Side-chain changes in a minibinder against an IF rod domain-containing protein

A helical surface that mixes hydrocarbon with charge poses a double problem: a binder must cover the nonpolar side chains without stranding the polar ones away from water and without partners. Such a site, with leucines and isoleucines among arginines and a glutamate, lay on an intermediate filament (IF) rod domain-containing protein from Onchocercidae, represented here by what may be a single domain. The binder was a helical miniprotein of 73 residues. All structures and changes in binding came from computation, not measurement.

Target sequence: MILLQNDAQLKILNEEVMSLRERHQKITAQLSNEPGVFLIYAKTIIRLEDEIRKIGAQVNKWIRELTEISKARTKLEVQFICLRSDIRLSTVDIEMANMDIDRIELNYRQLWNDFLYNNNSNNSEFVSNDNNSN

Starting binder: MLTREERRRRYRRARRRIRRLLREHDESGGEDSSEEALLEIFRAAAALGQAALDFLEAGDYEALEEASEEEDD

Each variant was built on the best design so far, initially the starting binder, and compared with it.

1. As a result of p.Ala46Glu + p.Glu62Ser, predicted affinity was lost. The binder's Ala46, in helix 2, had rested against target Thr28 and made a backbone hydrogen bond with target His24. Glu62, in helix 3, had made one with target Asn60. The variant could not be placed confidently on the target. Glutamate may have been too large for the alanine's space, although neither edit was tested alone.

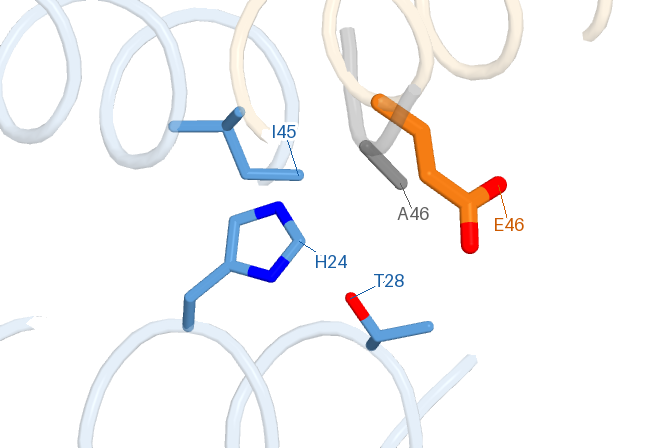
The p.Ala46Glu edit near target His24, Thr28 and Ile45, with the old side chain gray, the new one orange and target residues blue. Dashes in these pictures mark polar contacts in a single prediction; the description keeps to bonds found in a majority of the models.

2. Binding was evaluated for p.Ile41Trp + p.Ala46Asn + p.Leu53Asp, which hurt it severely in the prediction. No reliable bound arrangement emerged. The binder's Leu53 had nestled among target Leu20, Arg21, His24 and Ile52, where a carboxylate would probably be costly to bury. The other edits enlarged the closely fitted Ala46 and the peripheral Ile41, and may have shared the cost.

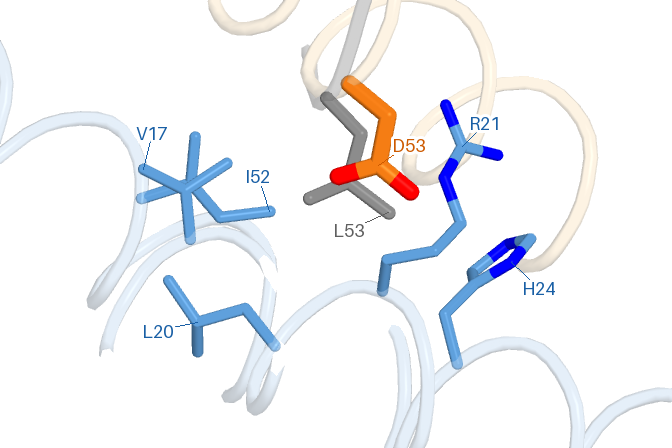
The p.Leu53Asp edit, overlaid on the earlier pose, near target Leu20, Arg21, His24 and Ile52.

3. The p.Tyr11Met + p.Glu57Asp + p.Tyr61Arg edits compromised predicted affinity. The binder's Tyr11, in helix 1, had hydrogen-bonded to target Glu49, Glu57 had paired with target Arg21, and Tyr61 had covered target Leu13, Gly56 and Val59. The new complex was too uncertain to inspect, but methionine lacks tyrosine's hydroxyl, aspartate has less reach than glutamate, and arginine brings charge to a nonpolar patch.

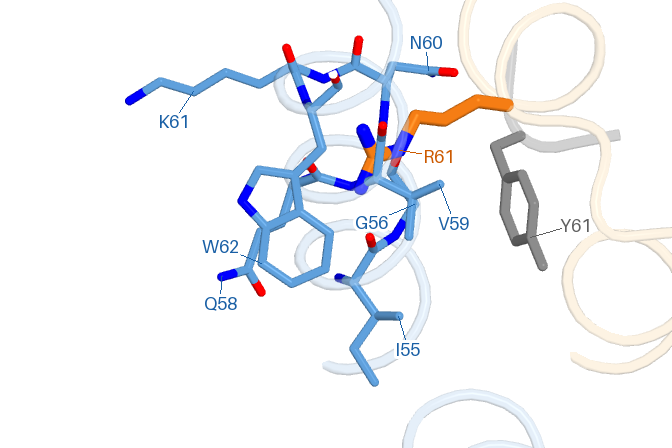
The p.Tyr61Arg edit, overlaid on the earlier pose, near target Gly56, Val59 and Asn60.

4. The binder was modified through p.Ala46Gln + p.Leu48Phe + p.Glu62Tyr, and its computed affinity fell steeply. Its position on the target became uncertain. Every edit added bulk: at Ala46 beside target Thr28, at Leu48 against target Glu49, and at Glu62 near target Asn60. Crowding was a plausible cause, though it could not be assigned to one position.

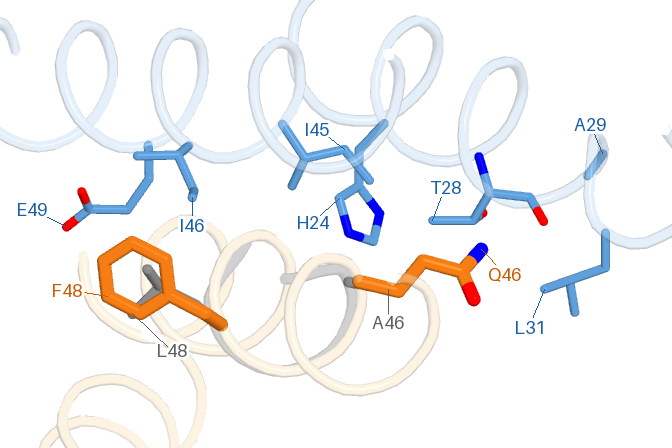
The p.Ala46Gln + p.Leu48Phe edits, overlaid on the earlier pose, near target His24, Thr28 and Glu49.

5. When p.Glu35Val + p.Leu39Glu + p.Phe55Ile was applied, predicted binding strengthened greatly. The binder's Glu35 had lain against target Pro35, whereas valine only grazed that proline and target Phe38. Glu39 met Phe38 as leucine had, and position 55 had no consistent target contact before or after. Farther along, the binder's Tyr61 gained packing against target Asn60 and Ile63, and its Leu64 against target Gly56. The binder may have settled differently, but the local contacts did not explain so large a gain. All three edits were carried forward.

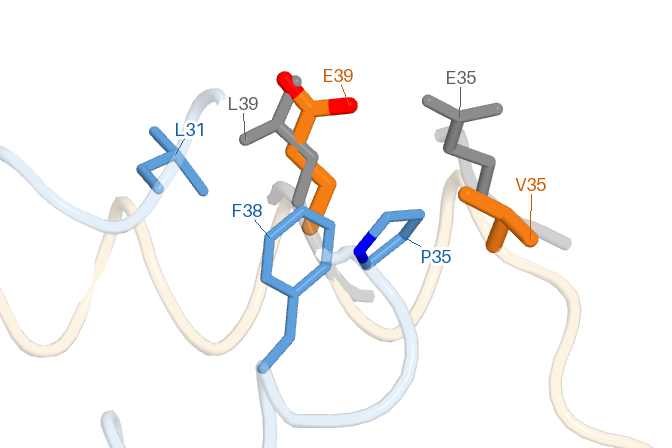
The p.Glu35Val + p.Leu39Glu edits near target Leu31, Pro35 and Phe38.

6. As a result of p.Arg43Tyr + p.Ala52Asn + p.Glu65Asp, much of the predicted affinity was lost, and no dependable complex was obtained. The binder's Arg43 had touched target Leu31, and its Ala52 had faced target Ile52. Glu65 had hydrogen-bonded to target Asn60 and formed a salt bridge with target Arg64. A polar amide pressed against isoleucine was one possible liability, and the shortened acid another.

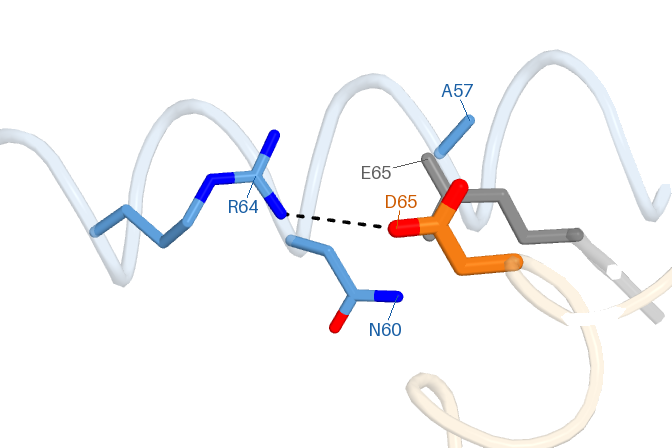
The p.Glu65Asp edit near target Ala57, Asn60 and Arg64.

7. Binding was evaluated for p.Glu39Leu + p.Ala46Ser + p.Glu65Asp, which hurt it in the model. The binder's Asp65 preserved the glutamate's contacts, suggesting that the shorter acid could reach, and the restored Leu39 still met target Phe38. Ser46, however, lost the backbone hydrogen bond to target His24 and only skimmed the surface. That was the clearest local change, although undoing the earlier edit at 39 may also have mattered.

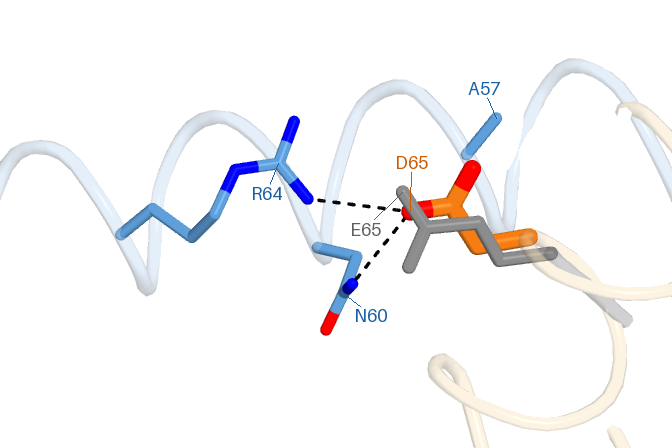
The p.Glu65Asp edit beside target Ala57, Asn60 and Arg64.

8. The p.Ala45Glu + p.Leu48Phe + p.Leu53Tyr edits badly compromised predicted affinity and left the binding geometry unresolved. The binder's Ala45 had fitted against target Ala42 and Ile45, a nonpolar spot with seemingly little room for glutamate. Aromatic rings also replaced the leucines facing target Glu49 and the patch around target Leu20, so several parts of helix 2 may have been obstructed.

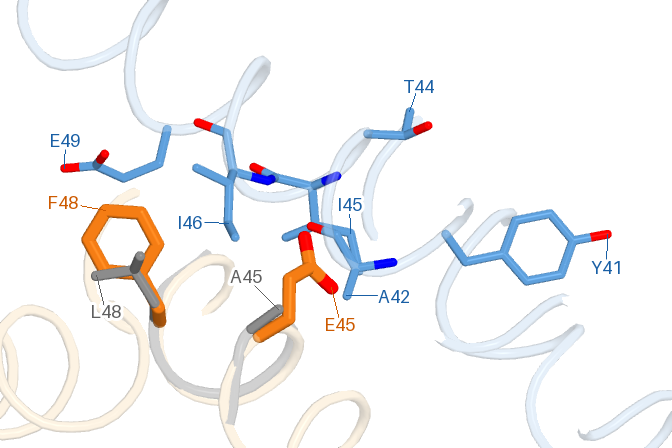
The p.Ala45Glu + p.Leu48Phe edits, overlaid on the earlier pose, near target Ala42, Ile45 and Glu49.

9. The binder was modified through p.Phe42Tyr + p.Glu57Gln + p.Ser68Asp, and its predicted affinity held roughly steady. Tyr42 kept much of the phenylalanine's packing, exchanging target Ile27 and Thr28 for target Ala42. Neutral Gln57 gave up the salt bridge to target Arg21, and the binder's Gln50 lost its hydrogen bonds. Asp68 formed salt bridges with target Arg53 and Lys54 but also approached target Asp50, a like charge. Gains and losses may have cancelled, and the edits were not retained.

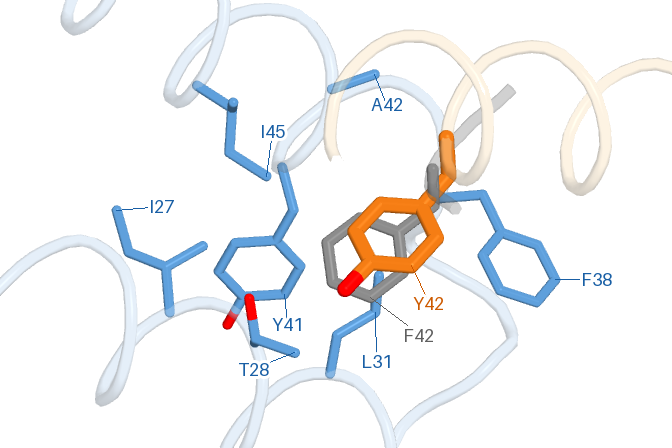
The p.Phe42Tyr edit among target Ile27, Thr28, Leu31, Phe38, Tyr41 and Ile45.

10. When p.Ala45Met + p.Gln50Ala was applied, predicted binding weakened sharply, with no trustworthy placement of the binder. Methionine suited the nonpolar character of target Ala42 and Ile45 but was probably too long for the gap. Truncating the binder's Gln50 also removed the amide available to hydrogen-bond with target Arg21. The two effects could not be separated.

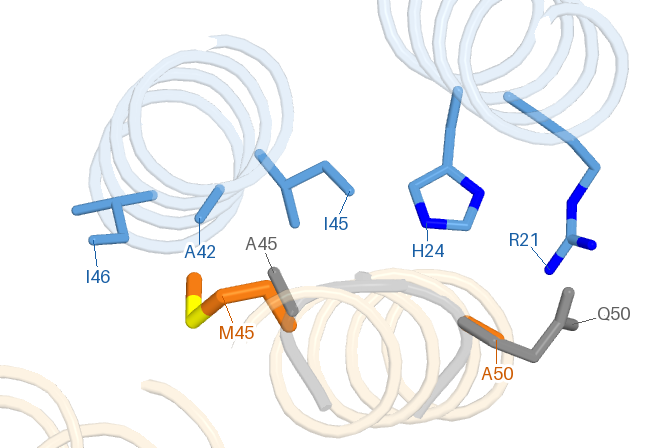
The p.Ala45Met + p.Gln50Ala edits near target Arg21, His24, Ala42 and Ile45.

11. As a result of p.Ala45Ser + p.Leu53Gly, computed affinity was lost. The binder's small Ser45 kept the alanine's contacts, but Gly53 gave up the leucine's packing and merely brushed target Arg21. Hydrogen bonds from the binder's Ala46 and Gln50 disappeared, and its Arg15 came near target Arg53, another positive charge. Glycine leaves a void and favors helices poorly, making it the likelier cause.

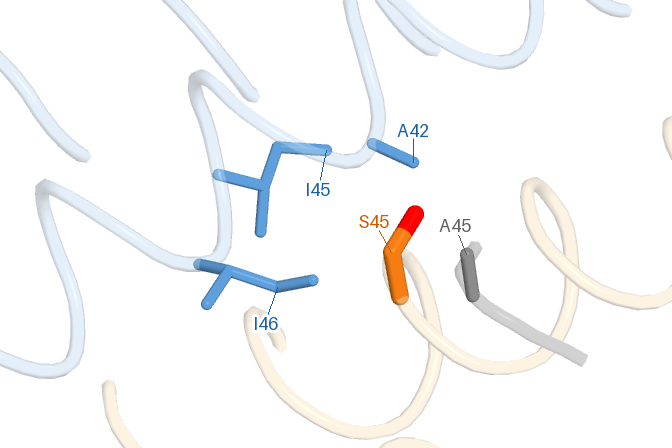
The p.Ala45Ser edit near target Ala42, Ile45 and Ile46.

12. Binding was evaluated for p.Leu48Ile + p.Leu56Asn, which hurt it greatly in the prediction. The binder's Ile48 still lay against target Glu49. Leu56 had spanned target Val17 and Ile52, whereas asparagine scarcely reached Ile52. Contacts with target His24, Thr28 and Phe38 were also lost elsewhere. The exchange of hydrocarbon for a polar amide at 56 seemed the main cause, though it was not isolated.

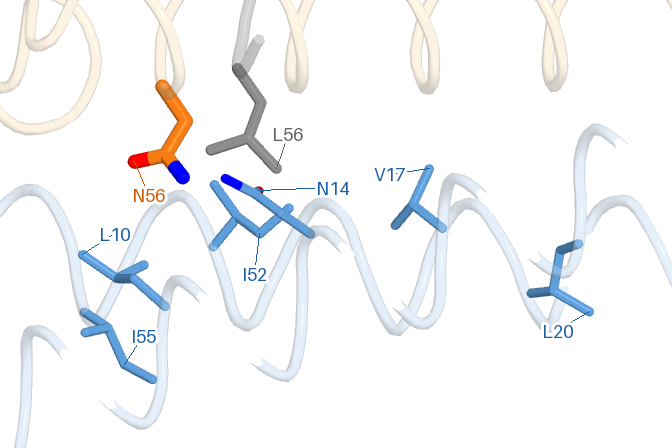
The p.Leu56Asn edit near target Val17, Leu20 and Ile52.

13. The p.Ile18Met + p.Glu39Trp + p.Leu64Ser edits heavily compromised predicted affinity, and the model gave no convincing complex. The binder's Leu64 had covered target Ile52, Arg53 and Gly56, a span that serine was probably too small and polar to fill. Replacing Ile18, which met target Ile46, or putting a large indole beside target Phe38 could have added to the loss.

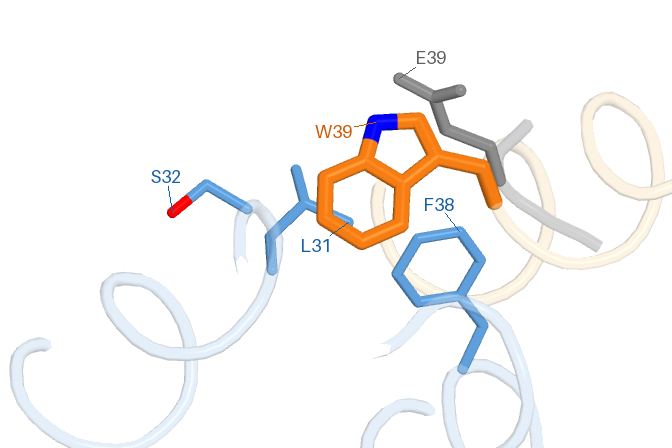
The p.Glu39Trp edit, overlaid on the earlier pose, near target Leu31, Ser32 and Phe38.

14. The binder was modified through p.Leu38Val + p.Glu39Ala + p.Leu64Arg, and its expected affinity fell markedly. Again the bound arrangement was uncertain. The first two edits shortened side chains that had touched target Phe38. The third replaced Leu64 with a positive charge next to target Arg53, where repulsion and poorer nonpolar packing were both plausible.

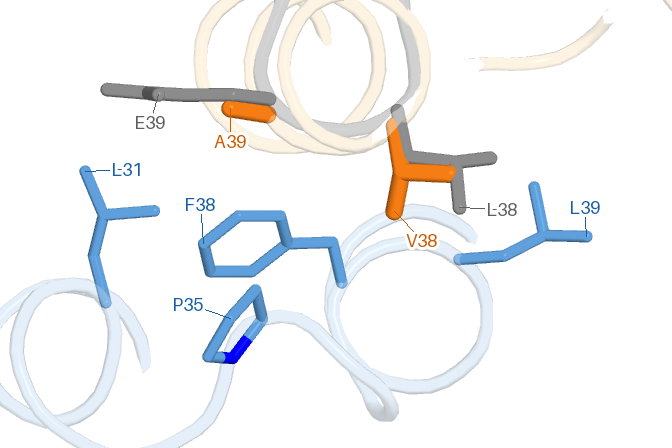
The p.Leu38Val + p.Glu39Ala edits, overlaid on the earlier pose, near target Pro35, Phe38 and Leu39.

15. When p.Leu53Val + p.Asp54Met was applied, predicted binding persisted almost unchanged. The binder's Val53 traded the leucine's contacts for packing against target Val17, and Met54 lost the aspartate's salt bridge to target Arg21. The backbone hydrogen bond at the binder's Ala46 also vanished, while its Ala45 gained contact with target Ile46. The lost interactions were apparently dispensable in this combination. Neither edit was kept.

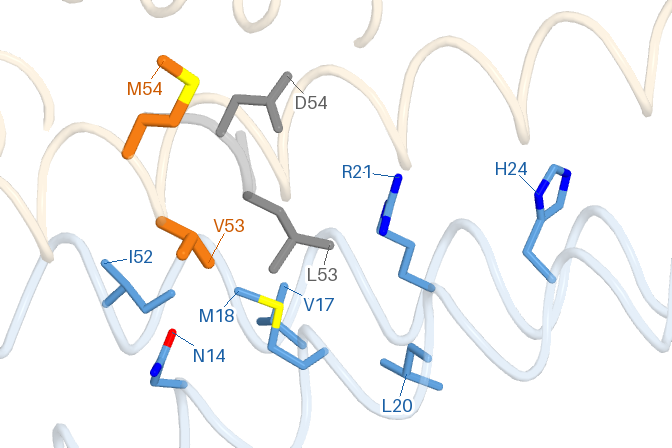
The p.Leu53Val + p.Asp54Met edits near target Val17, Leu20, Arg21, His24 and Ile52.

16. As a result of p.Leu38Asp + p.Ser68Ala, predicted affinity was gained. The binder's Asp38 only grazed target Phe38, on which leucine had packed, but Val35 now settled against that ring and Ile41 against target Leu39. Ala68 touched target Arg53 as serine had. An acid near the start of helix 2 and an alanine in helix 3 could each have stabilized its helix, although neither was tested separately. Both edits were kept.

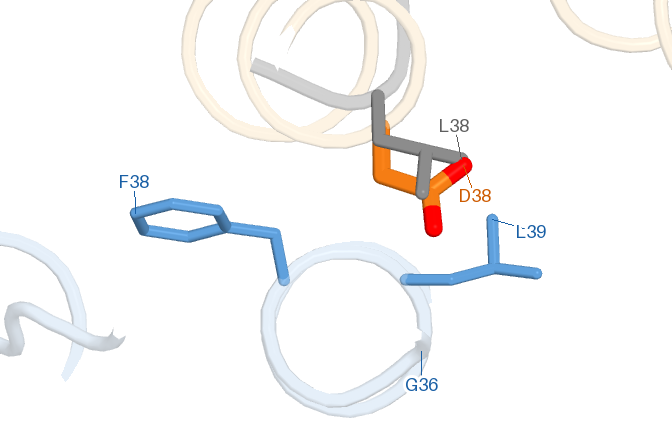
The p.Leu38Asp edit near target Gly36, Phe38 and Leu39.

The best design overall was variant 16, carrying p.Glu35Val + p.Leu38Asp + p.Leu39Glu + p.Phe55Ile + p.Ser68Ala. Its interface was modelled with confidence, and it was predicted to bind far better than the starting binder.

Final binder: MLTREERRRRYRRARRRIRRLLREHDESGGEDSSVEADEEIFRAAAALGQAALDILEAGDYEALEEAAEEEDD

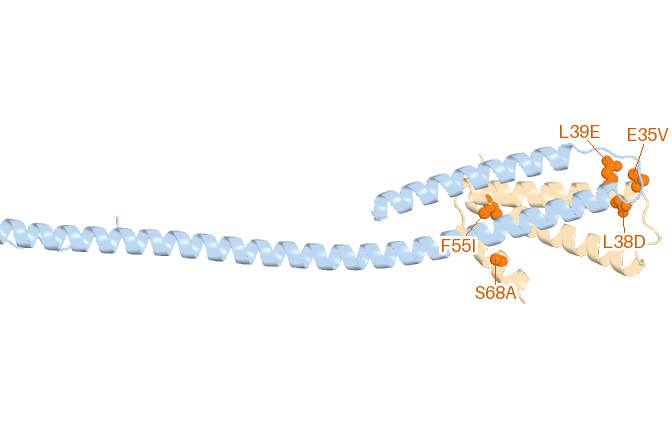
The final complex, with the target pale blue, the binder pale orange and side chains that differ from the start as orange spheres.

Because edits always came in groups, the preferences at single positions remained inferences. The predictions favored a closely fitted helix 2, with an aromatic ring at binder position 42 among target Phe38, Tyr41 and Ile45, and alanines at 45, 46 and 52. They favored aliphatic side chains at 53, 56 and 64 around target Val17, Leu20 and Ile52, with valine tolerated at 53. The binder's Tyr11, Ile18, Leu48 and Tyr61 extended the interface. Polar partners from Gln50, Asp54, Glu57 and Glu65 met target Arg21, Asn60 and Arg64, although either salt bridge to Arg21 could be given up with little predicted net cost.

The favored edits lay at or beyond the margins of the interface: valine at binder position 35, acids at 38 and 39, isoleucine at 55 and alanine at 68. The predictions argued against enlarging the interfacial alanines, against aspartate, glycine or tyrosine at 53, and against polar or charged replacements for Leu56 and Leu64.